Reading a nanobody interface against a RelE/ParE family toxin

The starting design is a 120-residue nanobody that sits against several strands and neighbouring loops of its target, a type II toxin-antitoxin system RelE/ParE family toxin from Actinomycetes. All structures and binding effects here are inferred by computation, not observed.

Target sequence: MSDWTWEYNPDADNVVGDLPDLHRRDVEDLARRIAEAVGVRRIGHPFDIQESASGVKTHAEGSVMIWYQEDYRDDVVLILRVQHYLAPAAAPDRED

Starting nanobody: QVQLQESGGGLVQPGGSLRLSCAASGSISSFDAVGWYRQAPGKQREQVATIFNNGNTKYADSVKGRFTISRDNAKNTVYLQMNSLKPEDTAVYYCNAFRWSPAFGETNSWGQGTQVTVSS

Predicted starting complex, target first:
Amino acid sequence: MSDWTWEYNPDADNVVGDLPDLHRRDVEDLARRIAEAVGVRRIGHPFDIQESASGVKTHAEGSVMIWYQEDYRDDVVLILRVQHYLAPAAAPDRED
Amino acid sequence: QVQLQESGGGLVQPGGSLRLSCAASGSISSFDAVGWYRQAPGKQREQVATIFNNGNTKYADSVKGRFTISRDNAKNTVYLQMNSLKPEDTAVYYCNAFRWSPAFGETNSWGQGTQVTVSS
């Protein structure tokens, strides 16, 4: 069984640098679950040099959408972009 | 470049219903998310409802249970069914279609907006 991992691409600052720590934990929990699911799905699939990666995929769960790519050469899920939807309305002016 | 045109706004009494339409000039299914935003006078634009490319939907808490977003890919149209309207729903409603890719970055398409007024 391949040990699929995940990572931010190009890096965490570019992908989730503007997120509060709690939201980052939610993203990283989701990324881990995506990598586990890919690893299960890819059991028994030999590496094919002509299919070294997926196209860009999306996953929407809760209030977050993740854009990712499956890298079959390195058995890694690349998290390319994260976006939150329907976050609470802009903070009330009195909160600052 | 995809263009969006909203329609279906108007004046309605509290408790009434309206259905907004957002017609796209191209394939709506090519976007990652399509949704409705609204802006009342003196307030910031807020998200109302979103439908994702996998068909999942999300709603602002203030409209949950009253509004329903749906999509018809054959007509390249997204709808917002608004029931049990309240004066607080008065706003200009905008359609947005969003796509991102590493090659092209963000694409945000906005309509011109349609006015919804809930008043006696």
């Amino acid at each position: 069984m391949s040990d699929w991992t995940w990572e931010y691409n190009p890096d965490a600052d570019n992908v989730v640098g503007d997120l509060p720590d709690l939201h980052r934990r939610d993203v990283e929990d989701l990324a881990r679950r995506i990598a586990e699911a890919v690893g299960v799905r890819r059991i028994g699939h030999p590496f094919d040099i002509q299919e070294s990666a997926s196209g860009v995929k999306t996953h929407a769960e809760g209030s977050v959408m993740i854009w990712y790519q499956e890298d079959y050469r390195d058995d890694v899920v690349l998290i390319l972009r994260v976006q939150h939807y329907l976050a609470p309305a802009a903070a009330p002016d009195r909160e600052d | 470049q995809v263009q969006l045109q909203e329609s279906g706004g108007g004046l309605v009494q509290p408790g009434g219903s309206l259905r907004l339409s957002c017609a796209a000039s191209g394939s709506i299914s090519s976007f990652d998310a399509v949704g409705w935003y609204r802006q009342a006078p003196g307030k910031q634009r807020e998200q109302v409802a979103t439908i994702f490319n996998n068909g999942n939907t999300k709603y602002a808490d203030s409209v949950k249970g009253r509004f329903t977003i749906s999509r018809d890919n054959a007509k390249n149209t997204v709808y917002l069914q608004m029931n049990s309207l309240k004066p607080e729903d008065t706003a200009v409603y905008y359609c947005n279609a969003f796509r991102w890719s590493p090659a092209f970055g963000e694409t945000n398409s906005w309509g011109q907006g349609t006015q919804v007024t809930v008043s006696s």

Numbering runs sequentially along each chain, without an antibody scheme. The binder's CDR1 meets target Met65, Trp67 and Tyr85; CDR2 reaches Thr58, Ala60, Met65, Tyr85 and Leu86; and CDR3 covers Val56, Trp67, Leu80, Arg81 and Gln83. Framework Gln47 adds contact with target Tyr85 and Leu86. Mutations are always in the binder, and each variant is built on and compared with the best design so far, called the reference.

Binder Tyr59 grazes target Leu86, and Glu106 forms a salt bridge with target Arg81. How would you characterise the effect of Tyr59Phe + Glu106Gln? Strongly unfavourable: predicted binding suffers, and the model cannot place the nanobody reliably. Glutamine resembles glutamate in shape but has no charge, so losing the salt bridge is a plausible cause, though the missing tyrosine hydroxyl may also matter.

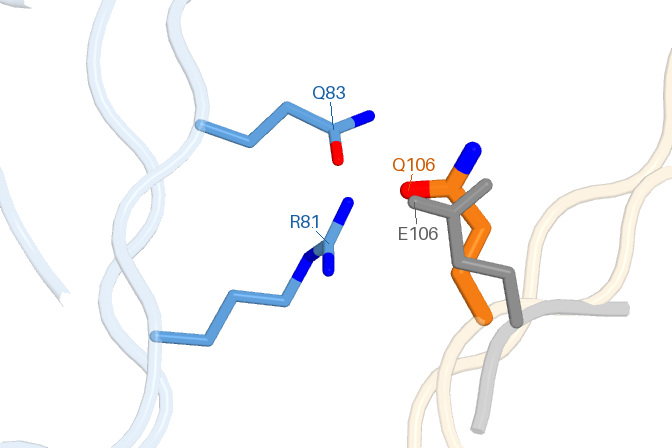
Glu106Gln on the reference pose near target Arg81 and Gln83, with the old side chain gray, the new one orange and target residues blue. The close-ups each come from a single predicted structure, whose polar contacts are dashed; only those that persist from model to model count as bonds in the text.

Binder Asp32 touches target Met65 and hydrogen-bonds to Trp67, while Thr50 rests against target Tyr85. What would you expect Asp32Thr + Thr50Ile to do to binding? Probably weaken it. Ile50 adds contact with Leu86, but Thr32 loses Met65 and the hydrogen bond, and Glu106 lies less snugly against Arg81. The extra hydrophobic contact seems not to repay these losses.

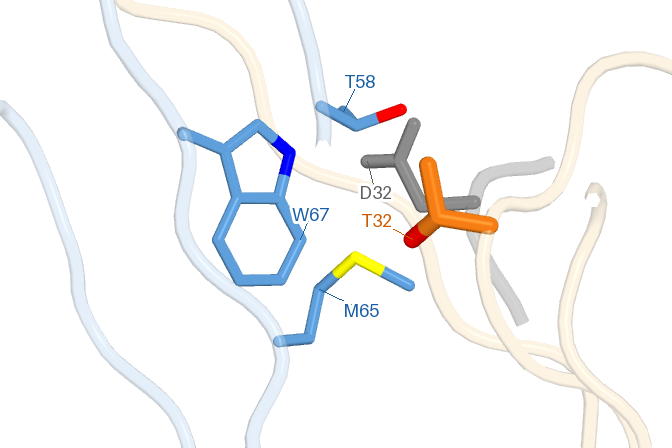
Asp32Thr beside target Thr58, Met65 and Trp67.

Binder Asn53 hydrogen-bonds to target Thr58, and Pro102 leans on target Val56. Is Asn53Gln + Pro102Tyr good or bad for binding? Very bad, by prediction, with no dependable binding position. The longer glutamine may overshoot its partner, or tyrosine may be too bulky for this part of CDR3.

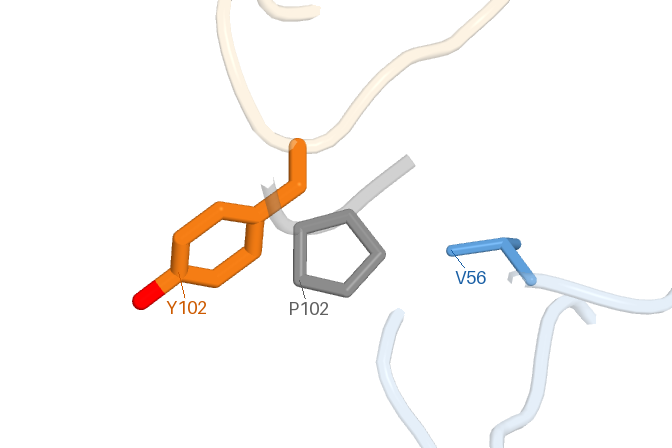
Pro102Tyr beside target Val56.

Binder Thr50 meets target Tyr85, Phe98 lies against Trp67 and Gln83, and Glu106 pairs with Arg81. What is the expected outcome of Thr50Leu + Phe98Gly + Glu106Arg? Probably much diminished binding, and the modelled complex is uncertain. Glycine removes a ring from beside Trp67, and arginine sets a positive charge opposite Arg81; either could be enough.

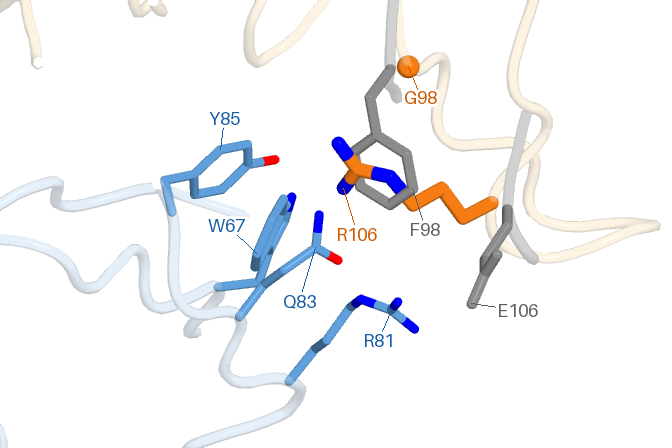
Glu106Arg + Phe98Gly on the reference pose, with target Trp67, Arg81, Gln83 and Tyr85.

Binder Phe52 covers target Ala60, Met65 and Tyr85, and Trp100 covers Trp67, Leu80 and Arg81. How does Phe52Ser + Trp100Met affect binding? Predicted binding suffers badly, and no convincing arrangement emerges. Both rings shield largely hydrophobic surface, which a small serine and a flexible methionine probably cannot cover as well.

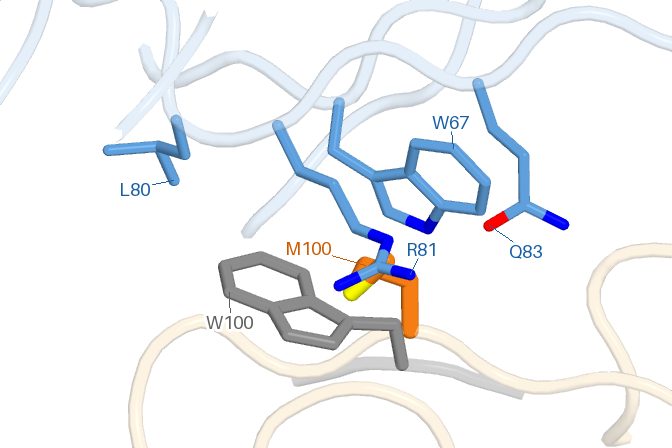
Trp100Met on the reference pose, with target Trp67, Leu80, Arg81 and Gln83.

In CDR3, Phe98 contacts target Trp67 and Gln83, Pro102 contacts Val56, and Glu106 contacts Arg81. What might Phe98Leu + Pro102Ile + Glu106Tyr do to binding strength? It is predicted to weaken it greatly, leaving the nanobody's position unresolved. The new residues can all pack, but they likely cannot replace the flat ring at 98 or the charge at 106.

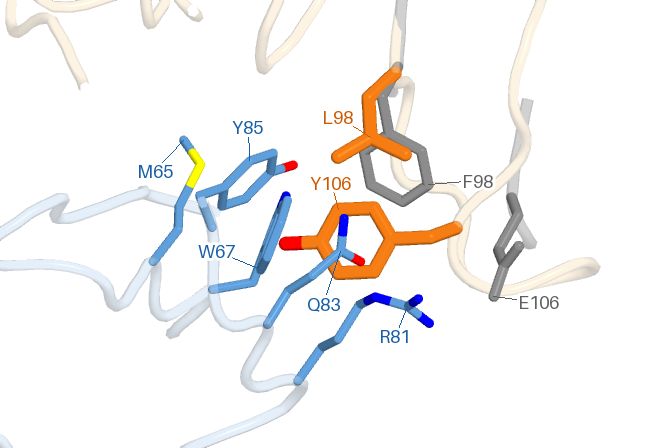
Glu106Tyr + Phe98Leu on the reference pose, with target Trp67, Arg81, Gln83 and Tyr85.

Binder Asp32 hydrogen-bonds to target Trp67, Ala33 touches Tyr85, and Phe52 spans Ala60, Met65 and Tyr85. Would Asp32Leu + Ala33Thr + Phe52Gly be good or bad? Very bad in the prediction, which yields no trustworthy complex. Leucine's side chain cannot hydrogen-bond, and glycine probably leaves a gap where the ring was.

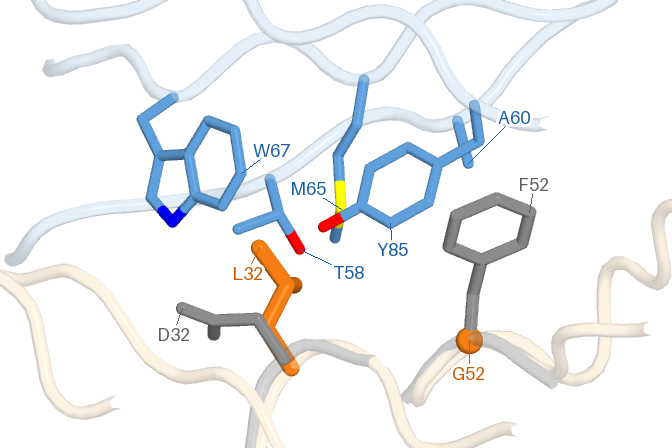
Asp32Leu + Phe52Gly on the reference pose, with target Ala60, Met65, Trp67 and Tyr85.

Binder Asp32 sits against target Met65 and Trp67, while Asn54 and Asn56 only brush Ala60. What outcome is expected from Asp32Ser + Asn54Phe + Asn56His? Probably far poorer binding, without a reliable fit. Serine may be too short to reach Trp67, and the new rings may crowd CDR2.

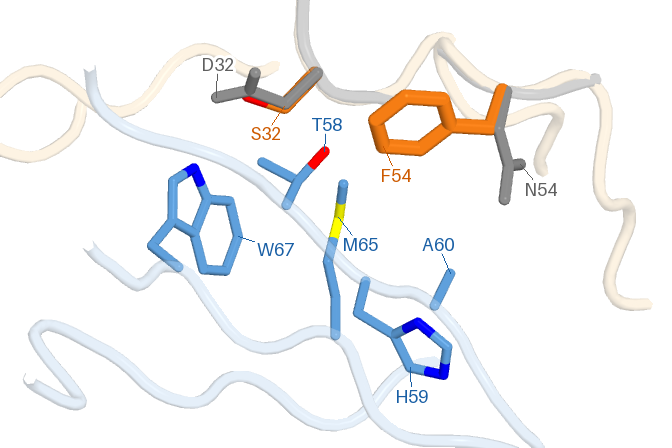
Asp32Ser + Asn54Phe on the reference pose, with target Thr58, Ala60, Met65 and Trp67.

Binder Ala33 touches target Tyr85, Lys58 touches Leu86, and Trp100 lies over Trp67, Leu80 and Arg81. How would you describe the effect of Ala33Val + Lys58Val + Trp100Phe? Favourable: predicted binding improves, and this variant becomes the reference. Val33 extends to Met65 and Trp67, Val58 adds Ser63, and Phe100 keeps the tryptophan's partners. Nearby, Phe52 gains Ser63 and Phe98 gains Arg81, while Asp32 leaves Met65 and Glu106 keeps only its salt bridge. Compact hydrophobic groups seem to fit closely here, though no single mutation can take the credit.

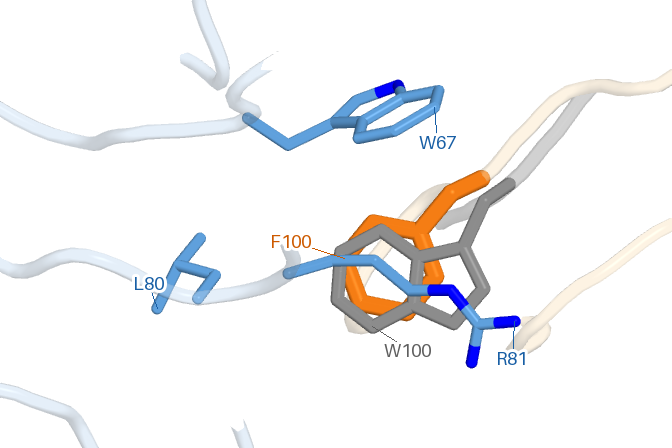
Trp100Phe against target Trp67, Leu80 and Arg81.

Binder Asp32 still hydrogen-bonds to target Trp67, and Phe52 now contacts Ala60, Ser63, Met65 and Tyr85. What would you expect of Asp32Trp + Phe52Ile? Probably much weaker binding, and the model finds no secure placement. Tryptophan may be too large at 32, and branched isoleucine, though hydrophobic, lacks the broad face of phenylalanine.

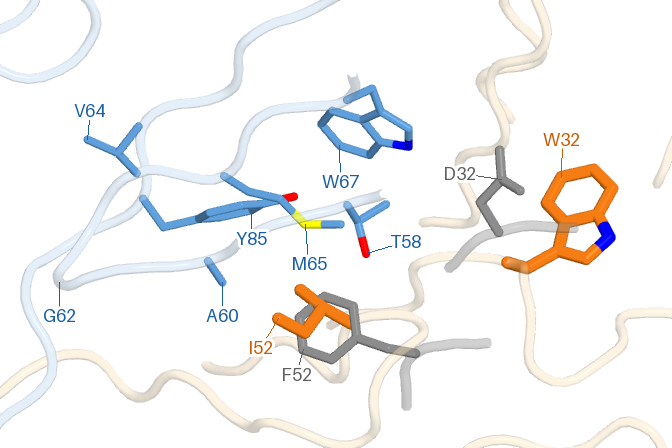
Phe52Ile + Asp32Trp among target Thr58, Ala60, Met65, Trp67 and Tyr85.

Binder Asp32 and Phe100 both meet target Trp67, Phe100 also touches Leu80, and both Phe100 and Glu106 engage Arg81. Good or bad for binding: Asp32Ser + Phe100Arg + Glu106Ser? Very bad, as modelled, with the docking left in doubt. Removing the acid and adding a positive charge near Arg81 plausibly turns attraction into repulsion.

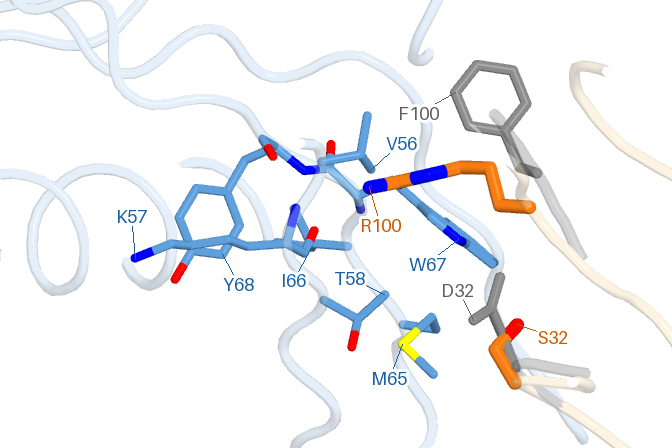
Phe100Arg + Asp32Ser on the reference pose, with target Val56, Thr58, Met65 and Trp67.

Binder Asp32 bonds to target Trp67, and binder Val58 nestles against target Ser63 and Leu86. What is the likely outcome of Asp32Leu + Val58Tyr? Predicted binding falls sharply, and no clear pose results. Leucine again rules out the side-chain hydrogen bond, and tyrosine may not fit between the target's loops.

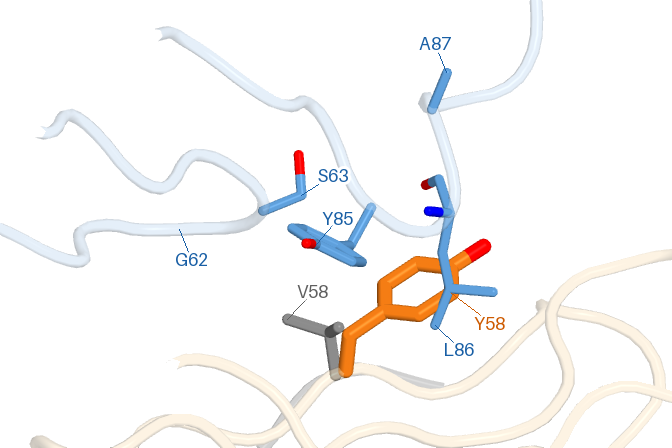
Val58Tyr on the reference pose, with target Gly62, Ser63, Tyr85 and Leu86.

Binder Asp32 and Phe98 share target Trp67, and Phe98 also contacts Arg81 and Gln83. How should the effect of Asp32Tyr + Phe98His be characterised? Unfavourable: predicted binding suffers. Tyr32 makes no lasting contact. His98 keeps Gln83 and hydrogen-bonds to Tyr85, and Glu106 settles closer against Arg81, but neither mutated residue touches Trp67. Losing that coverage probably outweighs the gains.

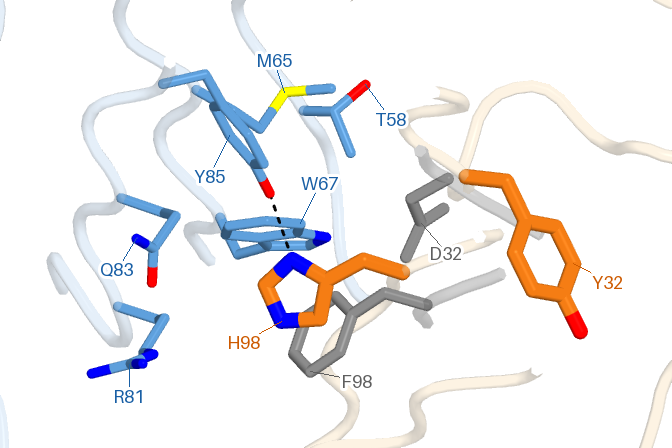
Phe98His + Asp32Tyr around target Trp67, Arg81, Gln83 and Tyr85.

Binder Asp32 hydrogen-bonds to target Trp67, and Phe100 rests on Trp67, Leu80 and Arg81. What, if anything, would Asp32Asn + Phe100Met do to binding? Probably weaken it. The contacts do not explain this: Asn32 keeps the bond and adds target Thr58, and Met100 keeps the same partners. A rigid ring at 100, or the charge of Asp32, may contribute something these replacements lack.

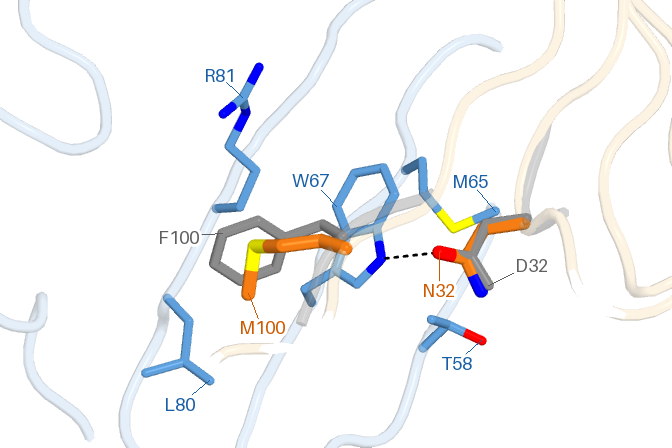
Phe100Met + Asp32Asn with target Thr58, Trp67, Leu80 and Arg81.

Binder Thr50 and Phe52 both touch target Tyr85, and Phe52 also covers Ala60, Ser63 and Met65. Is Thr50Arg + Phe52Tyr good or bad? Bad, according to the model. Arg50 keeps Tyr85 and hydrogen-bonds to the backbone of target Gly62, but Tyr52 loses Ser63 and Tyr85. The nanobody shifts, separating Val33 from Trp67, Gln47 from Tyr85 and Asn53 from target Thr58. The added bulk seems to gain a local bond at the cost of the wider fit.

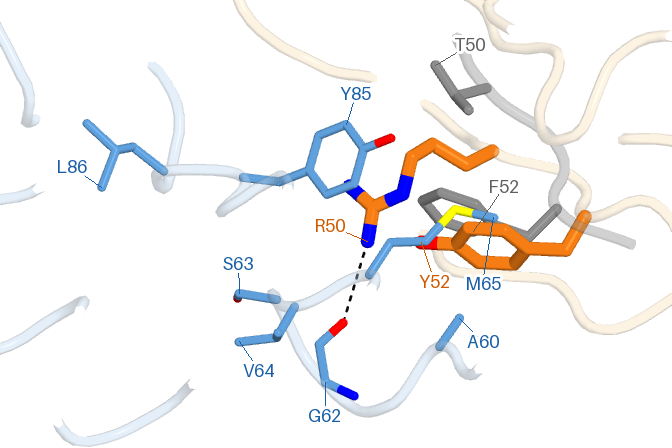
Phe52Tyr + Thr50Arg with target Ala60, Gly62, Ser63, Met65 and Tyr85.

Binder Val33 fits against target Met65, Trp67 and Tyr85, and Phe100 against Trp67, Leu80 and Arg81. What binding outcome do you expect from Val33Met + Phe100Glu? Probably a steep decline, with no credible complex modelled. Glutamate might seem suited to Arg81, but it would put a charge against hydrophobic Trp67 and Leu80. Methionine may also overfill the space at 33.

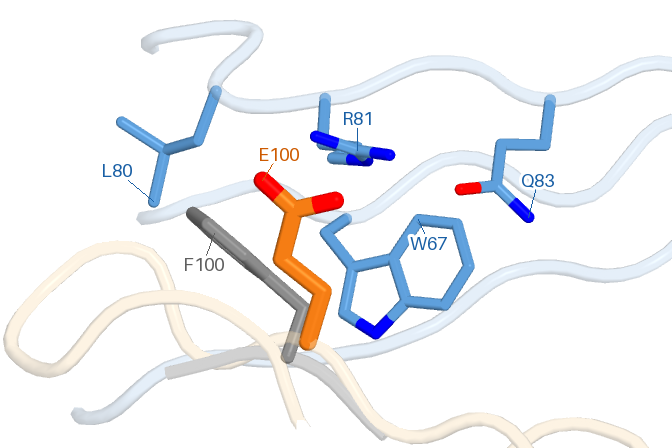
Phe100Glu on the reference pose, with target Trp67, Leu80, Arg81 and Gln83.

Binder Asp32 hydrogen-bonds to target Trp67, whereas Phe104 has no persistent target contact. What effect does Asp32His + Phe104Arg have? A favourable one: predicted binding improves, making this the reference. His32 keeps the bond and adds target Thr58, and binder Ser101 now touches Val56. Histidine offers hydrogen bonding on a small ring, which may suit this spot. Yet Asn32 had the same partners in a poorer variant, and Arg104, still clear of the target, could help indirectly.

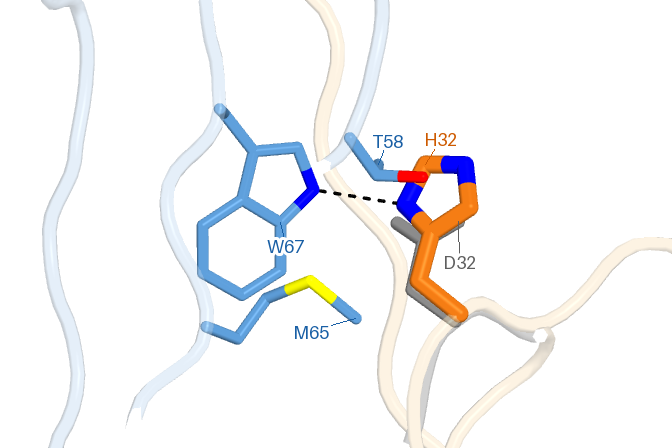
Asp32His beside target Thr58, Met65 and Trp67.

Binder Val33 contacts target Met65, Trp67 and Tyr85, and Phe98 contacts Trp67, Arg81 and Gln83. What would you expect Val33Asn + Phe98Trp to do? Probably weaken binding greatly; the predicted placement becomes unreliable. Asparagine brings a polar group into a hydrophobic patch, and tryptophan may be too wide for the space phenylalanine fills.

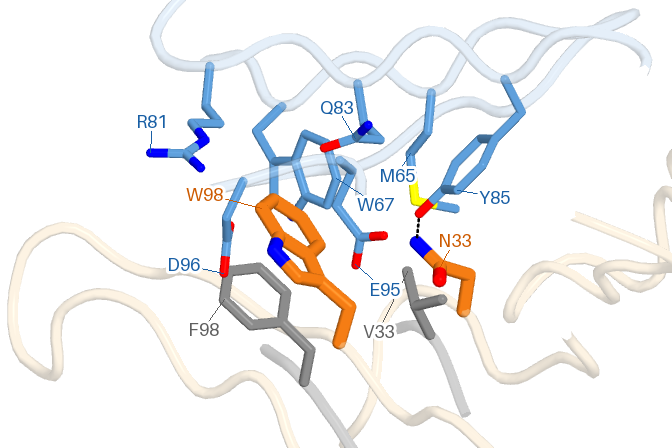
Phe98Trp + Val33Asn with target Met65, Trp67, Arg81, Gln83 and Tyr85.

Binder Val34 makes no consistent target contact, and Pro102 now lies against target Val56 and Leu80. Good or bad for binding: Val34Leu + Pro102Gly? Good, by prediction, and the variant becomes the reference. The contacts do not account for it: Leu34 stays off the target and Gly102 only skims Val56. Gln47 also loses its hydrogen bond to the Leu86 backbone, Phe98 loses Gln83, and Ser101 loses Val56. Glycine may let CDR3 relax, or leucine may improve the nanobody's internal packing.

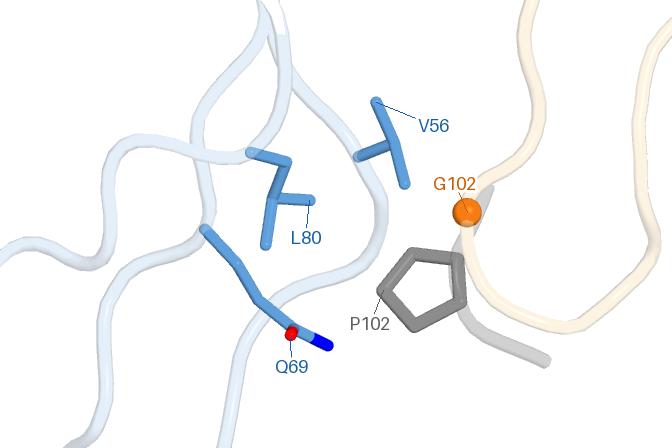
Pro102Gly near target Val56, Gln69 and Leu80.

This is the best design overall, carrying Asp32His + Ala33Val + Val34Leu + Lys58Val + Trp100Phe + Pro102Gly + Phe104Arg. It is predicted to be far better than the start, with a confidently modelled interface.

Final nanobody: QVQLQESGGGLVQPGGSLRLSCAASGSISSFHVLGWYRQAPGKQREQVATIFNNGNTVYADSVKGRFTISRDNAKNTVYLQMNSLKPEDTAVYYCNAFRFSGARGETNSWGQGTQVTVSS

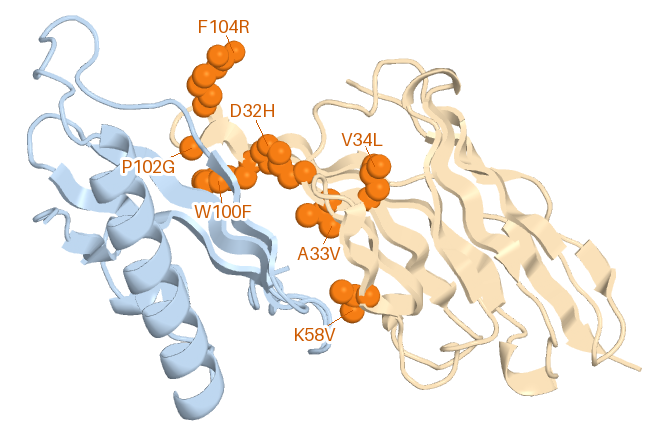
The final complex, with the target pale blue, the binder pale orange and side chains that differ from the start as orange spheres.

What does this target want? Because the mutations came in groups, the preferences at single positions remain inferences. The predictions favor close hydrophobic coverage of target Met65, Trp67, Leu80 and Tyr85, supplied by phenylalanines at binder positions 52, 98 and 100 and a compact valine at 33. Threonine at 50 and Gln47 complete the contact with Tyr85, and valine at binder position 58 suits target Ser63 and Leu86.

Around that core, they favor well-placed polar groups: histidine at binder position 32 bonding to target Trp67, Asn53 to target Thr58, Asn54 to the backbone of target Ala60, and Glu106 pairing with target Arg81. The best design also has glycine at 102, with Leu34 and Arg104 off the interface.

The predictions argue against replacing Phe52 or Phe98, putting a charged or non-aromatic residue at 100, removing the acid at 106, losing the hydrogen bond at 32, or adding bulk at 50 or 102. They favor a good overall fit above any single new contact.